Client: The site mixes greasy side chains, acidic groups and exposed backbone. How can a nanobody satisfy all three? The target is a biotin attachment protein from Dictyoglomus.

Target sequence: MVKNIVMPKVSDVMENGTVTTWLKKEGEKIQKGEPLLEIEVEKAIMEIESEYDGYLRKILVKEGETVPVGTVLAYVTDTLDEEIPE

Starting nanobody: QVQLQESGGGLVQAGGSLRVSCAASGRTSSIGVTAWFRQAPGKEREFLAAMNSEGMKMYGDSVRGRFTISRDYAKNSVDLQLDGLRPEDTAVYYCAAAESSDLTVNDALYEYWGQGTQVTVSS

Consultant: Let's take the edits in turn. All structures and binding effects here are computed, and none has been tested experimentally. Edits are always on the nanobody, numbered sequentially along its chain.

Client: If I change aspartate 102 to threonine, does binding go down?

Consultant: Yes, the prediction drops sharply. Asp102, in CDR3, rests against target Ser11 and hydrogen-bonds to the backbone of target Asp12, though the two acids sit close together. Threonine removes that like charge but yields no reliable complex, perhaps because its short, branched side chain cannot make the bond.

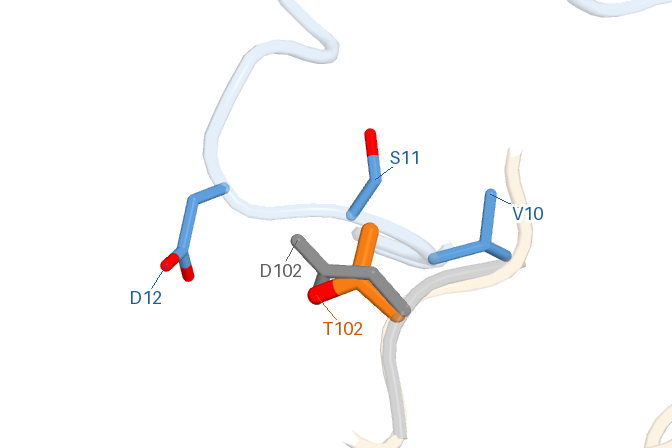
Aspartate 102 to threonine, overlaid on the earlier pose near target Val10, Ser11 and Asp12, with the old side chain gray, the new orange and the target blue. Here and below, any dashes link polar atoms that lie close in one sampled model; some don't hold up in repeat predictions, and the text doesn't count them.

Client: Changing methionine 58 to leucine would impair recognition. True?

Consultant: True, and severely in the model. Met58, in CDR2, lies against target Val41, Ala44 and Met46. Leucine is also hydrophobic, yet no dependable pose emerges. Its branched shape may fit poorly in this version of the nanobody.

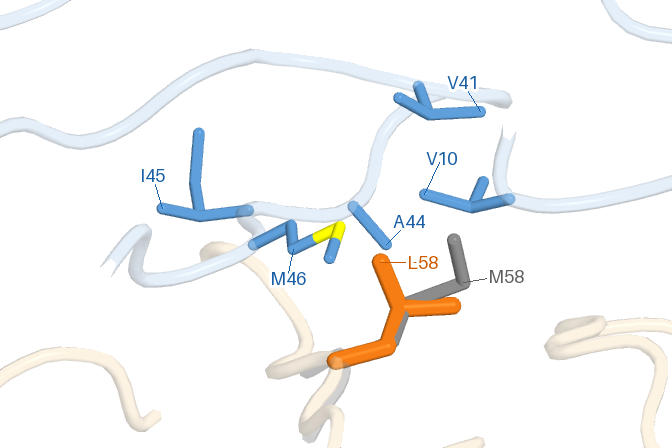
Methionine 58 to leucine, with target Val41, Ala44 and Met46.

Client: Rank lysine 57 to leucine against the running best. Which binds more strongly?

Consultant: The running best, by a wide predicted margin. Lys57, in CDR2, only grazes target Ile45, Met46 and Glu47, so contacts don't explain why the leucine version finds no convincing pose. Positive charge may help near this acidic surface.

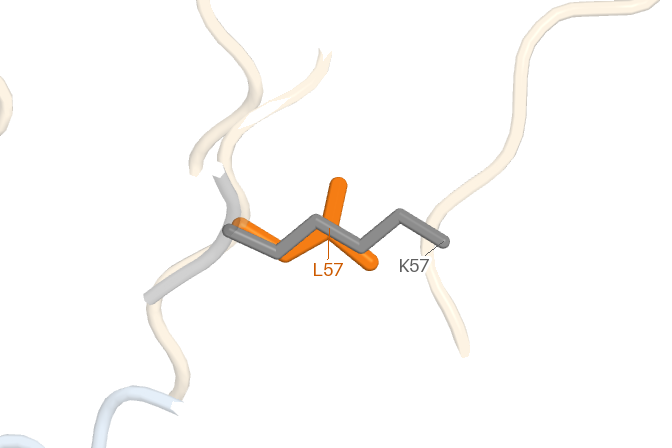
Lysine 57 to leucine, with no target residue close enough to draw.

Client: Does binding fall with lysine 57 to tryptophan plus aspartate 102 to serine?

Consultant: Yes, steeply, as modeled, and the complex becomes uncertain. The charge at 57 goes again, and serine may be too short to reach the backbone of target Asp12. Either could be responsible.

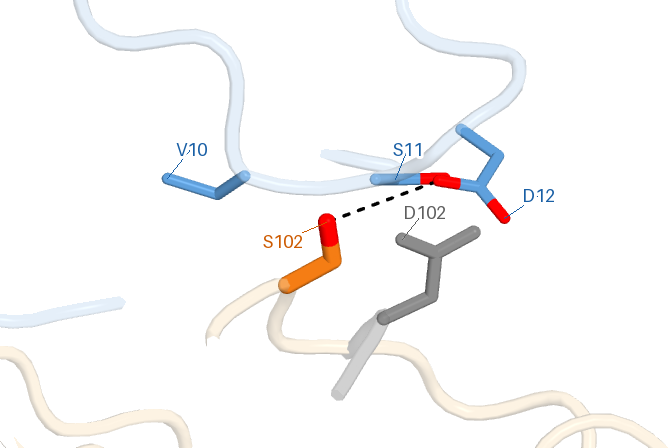
Aspartate 102 to serine, with target Val10, Ser11 and Asp12.

Client: Lysine 57 to glycine with threonine 104 to valine would impair recognition. True?

Consultant: True, the predicted loss is large, with no settled pose. Valine lacks the hydroxyl that lets Thr104, in CDR3, hydrogen-bond to target Glu42, while glycine may loosen CDR2. Their effects can't be separated.

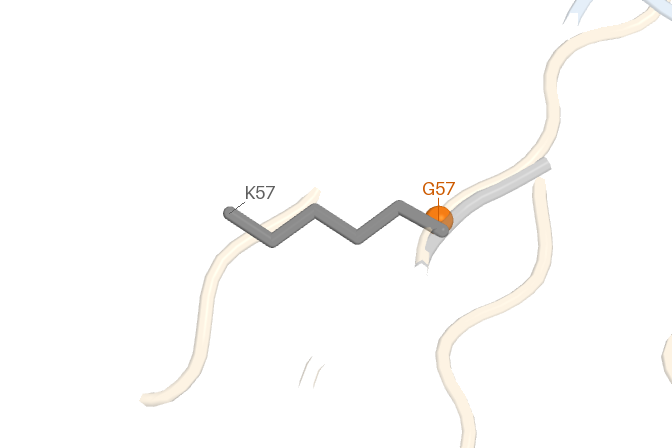
Lysine 57 to glycine, with no target residue within drawing range.

Client: How does methionine 56 to tryptophan, with aspartate 102 to asparagine, rank against the running best?

Consultant: The candidate is predicted to bind more strongly, so both edits carry forward. In CDR2, Met56 touches target Met46, whereas the broad ring of Trp56 also reaches Val10. Asn102 keeps the bond to the target's Asp12 backbone, sheds the like charge, and nestles against both Ser11 and Asp12. Either edit could drive the gain, which comes even though nanobody Met58 loses touch with target Met46.

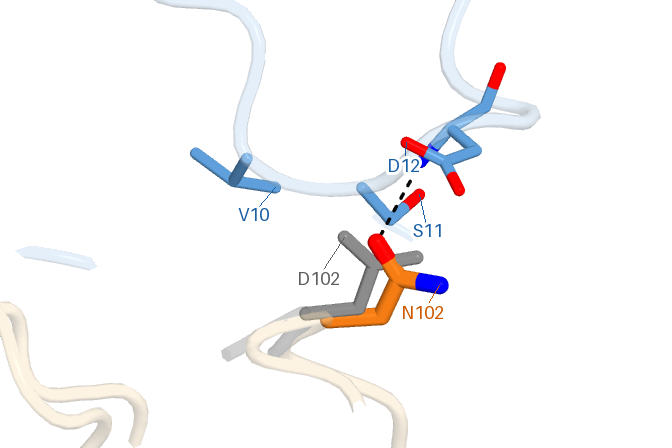
Aspartate 102 to asparagine, with target Val10, Ser11 and Asp12.

Client: If I introduce tyrosine 59 to phenylalanine and asparagine 102 to lysine, does binding go down?

Consultant: Yes, heavily, in a prediction that gives no trustworthy pose. Tyr59, in CDR2, pairs backbone to backbone with target Ile45, which phenylalanine could also do. I suspect the lysine more: although opposite in charge to target Asp12, it may be too long to replace asparagine's hydrogen bond.

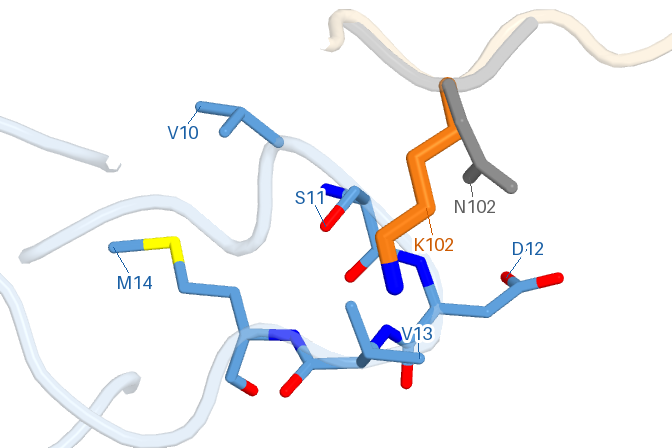
Asparagine 102 to lysine, overlaid on the earlier pose near target Ser11, Asp12 and Val13.

Client: On the current background, methionine 58 to leucine would impair recognition. True?

Consultant: True, the computed result is again far worse. Met58 now touches target Val41 and Ala44, and leucine still gives no credible complex in its place.

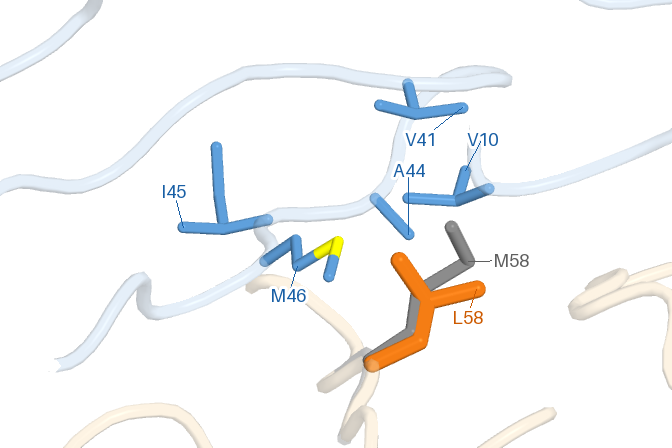
Methionine 58 to leucine, with target Val41, Ala44 and Ile45.

Client: Which binds more strongly, the running best or asparagine 102 to leucine with leucine 103 to tyrosine?

Consultant: The running best is expected to, by far, and the candidate's placement is uncertain. Leucine's side chain cannot supply the hydrogen bond at 102. Next door, Leu103 both pairs with the backbone of target Val10 and leans on that residue, where tyrosine may be too bulky.

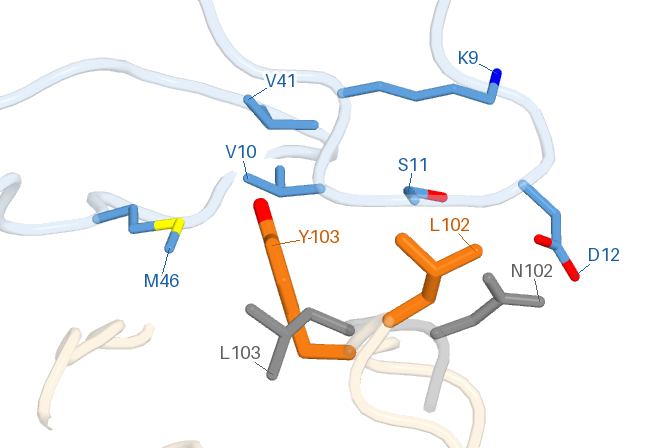
Asparagine 102 to leucine and leucine 103 to tyrosine, with target Val10, Ser11, Asp12 and Met46.

Client: Does binding drop with tyrosine 59 to tryptophan and leucine 103 to isoleucine?

Consultant: Yes, predicted binding plunges, and no firm pose remains. These positions make backbone bonds to target Ile45 and Val10, respectively. A larger ring or a branch beside the main chain might disturb those pairings.

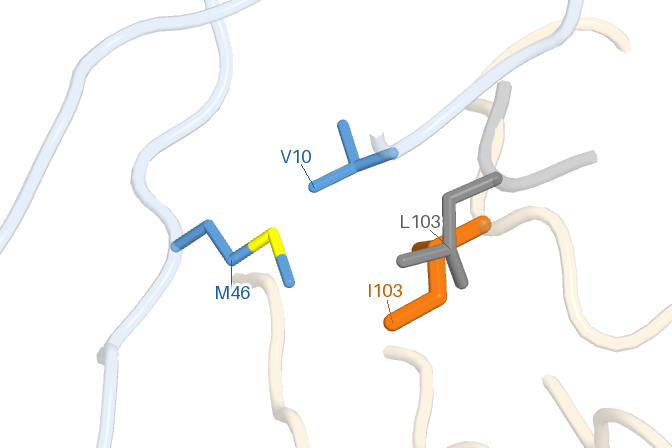
Leucine 103 to isoleucine, with target Val10 and Met46.

Client: Tryptophan 56 to tyrosine would impair recognition. True?

Consultant: Not true, modeled recognition stays about steady. Tyrosine keeps the contacts with target Val10 and Met46 and adds Pro8 and Ile48, while nanobody Met58 regains target Met46. Either ring seems to cover this patch adequately. With no clear gain, Trp56 stays.

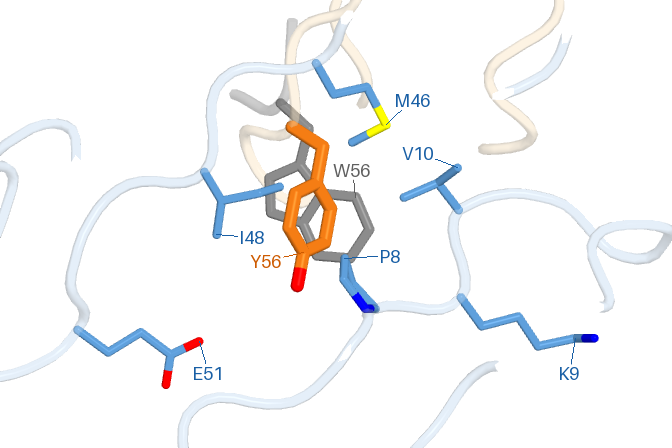
Tryptophan 56 to tyrosine, with target Pro8, Val10, Met46 and Ile48.

Client: Rank tyrosine 59 to phenylalanine plus leucine 103 to phenylalanine against the running best.

Consultant: The running best is far stronger in the predictions, and the candidate has no clear placement. A rigid ring at 103 may crowd target Val10 where leucine fits, though losing the hydroxyl at 59 could also matter.

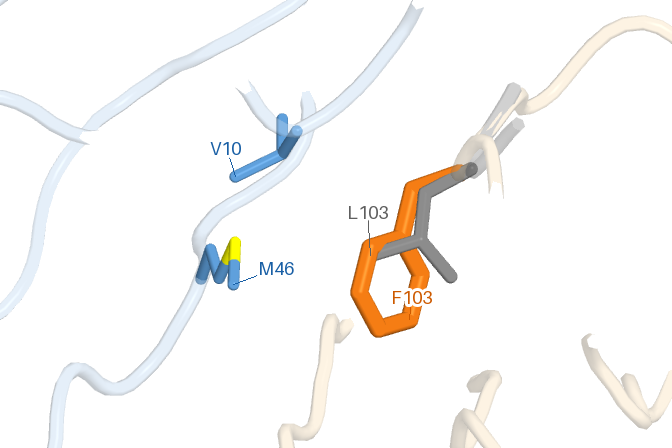
Leucine 103 to phenylalanine, with target Val10 and Met46.

Client: If I introduce tyrosine 59 to valine and valine 105 to threonine, does binding go down?

Consultant: No, it is predicted to rise, and both edits join the running best. Val59 preserves the backbone bond to target Ile45, so that pairing needs no ring. In CDR3, Thr105 keeps valine's packing and backbone bond with target Glu42 and adds another hydrogen bond to it. A hydroxyl beside a carboxylate is a plausible benefit, but the credit belongs to the pair.

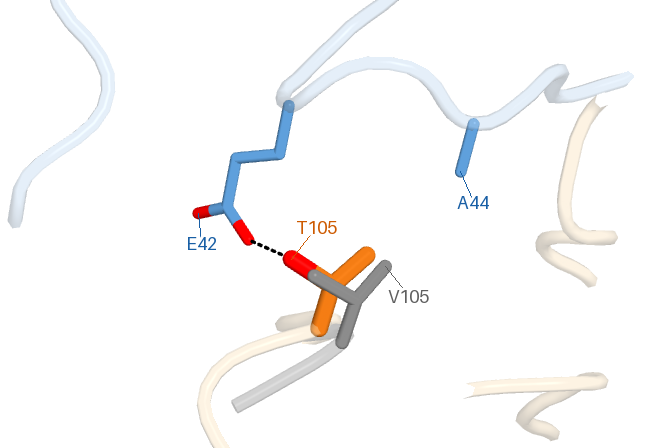
Valine 105 to threonine, with target Glu42 and Ala44.

Client: Leucine 103 to valine would impair recognition. True?

Consultant: True, the modeled penalty is large and the pose unreliable. In the running best, Leu103 touches target Met46 as well as Val10. Valine is shorter and branches earlier, so it may fail to fill that space.

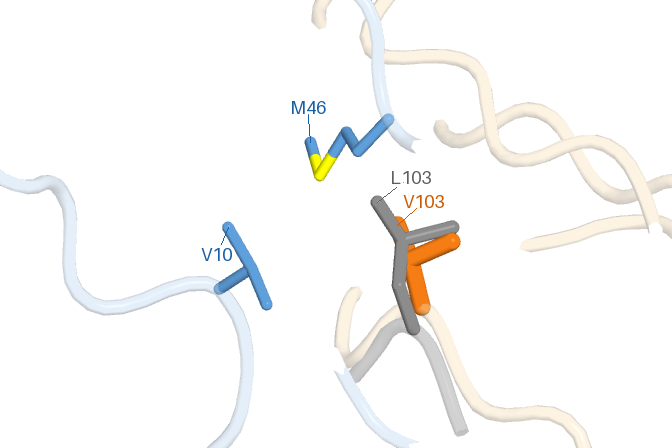
Leucine 103 to valine, with target Val10 and Met46.

Client: How does methionine 58 to leucine with leucine 103 to isoleucine compare with the running best?

Consultant: The running best is computed to be much stronger. The candidate reshapes two hydrophobic contacts, one with target Val41 and Ala44, the other with Val10 and Met46, and yields no persuasive complex. This result alone can't apportion blame.

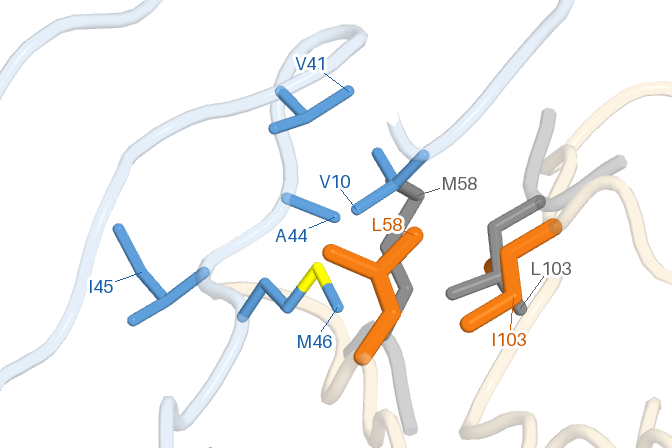
Methionine 58 to leucine and leucine 103 to isoleucine, with target Val10, Val41, Ala44 and Met46.

Client: And with methionine 58 to leucine alone, does binding go down now?

Consultant: No, the prediction goes up, and the edit is kept. Leu58 gives up target Val41, retains Ala44 and picks up Ile45 and Met46. Meanwhile, nanobody Leu103 loses target Met46, and Thr105 stops packing against target Glu42 but keeps its hydrogen bonds. This points to Ile103 as the previous candidate's problem. Leucine at 58 helps only after Val59 and Thr105 arrive, perhaps because they shift how the loops sit, though the contacts don't establish that.

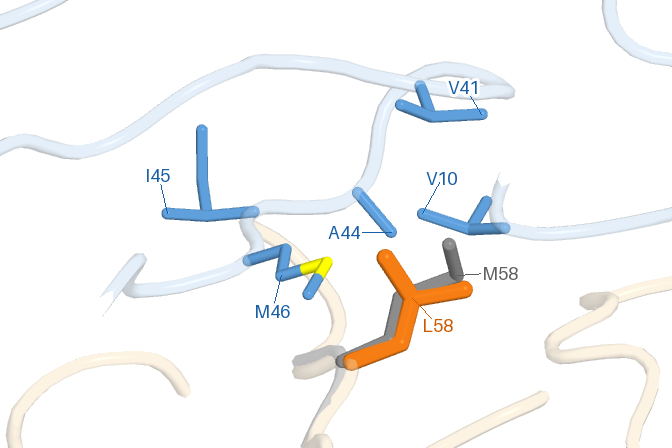
Methionine 58 to leucine, with target Val41, Ala44, Ile45 and Met46.

Client: Which design is best overall?

Consultant: That last candidate, carrying Trp56, Leu58, Val59, Asn102 and Thr105. It has a confidently modeled interface and is predicted to bind far better than the start.

Final nanobody: QVQLQESGGGLVQAGGSLRVSCAASGRTSSIGVTAWFRQAPGKEREFLAAMNSEGWKLVGDSVRGRFTISRDYAKNSVDLQLDGLRPEDTAVYYCAAAESSNLTTNDALYEYWGQGTQVTVSS

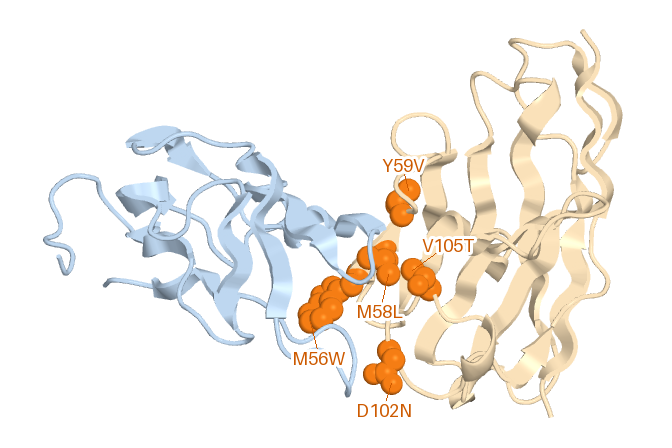
The whole final complex, with the target pale blue, the nanobody pale orange and side chains that differ from the start as orange spheres.

Client: So what does this target want from a binder?

Consultant: The predictions favor hydrophobic cover bordered by hydrogen bonds. That means an aromatic ring at nanobody position 56 over target Pro8, Val10 and Met46, and leucine at 58 against target Ala44, Ile45 and Met46, provided Val59 and Thr105 accompany it. Nanobody Val59 and Leu103 pair with the backbones of target Ile45 and Val10.

At the acidic spots, the models favor nanobody Asn102 beside target Asp12, and Thr104 and Thr105 bonding to target Glu42. Nanobody Arg64, in the framework, forms a salt bridge with target Glu38 and touches Ile45, though no edit probes it.

The predictions argue against replacing nanobody Lys57 or Leu103, even with a similar residue at 103, and against straying from asparagine or aspartate at 102, although several of those substitutions appear only in paired edits.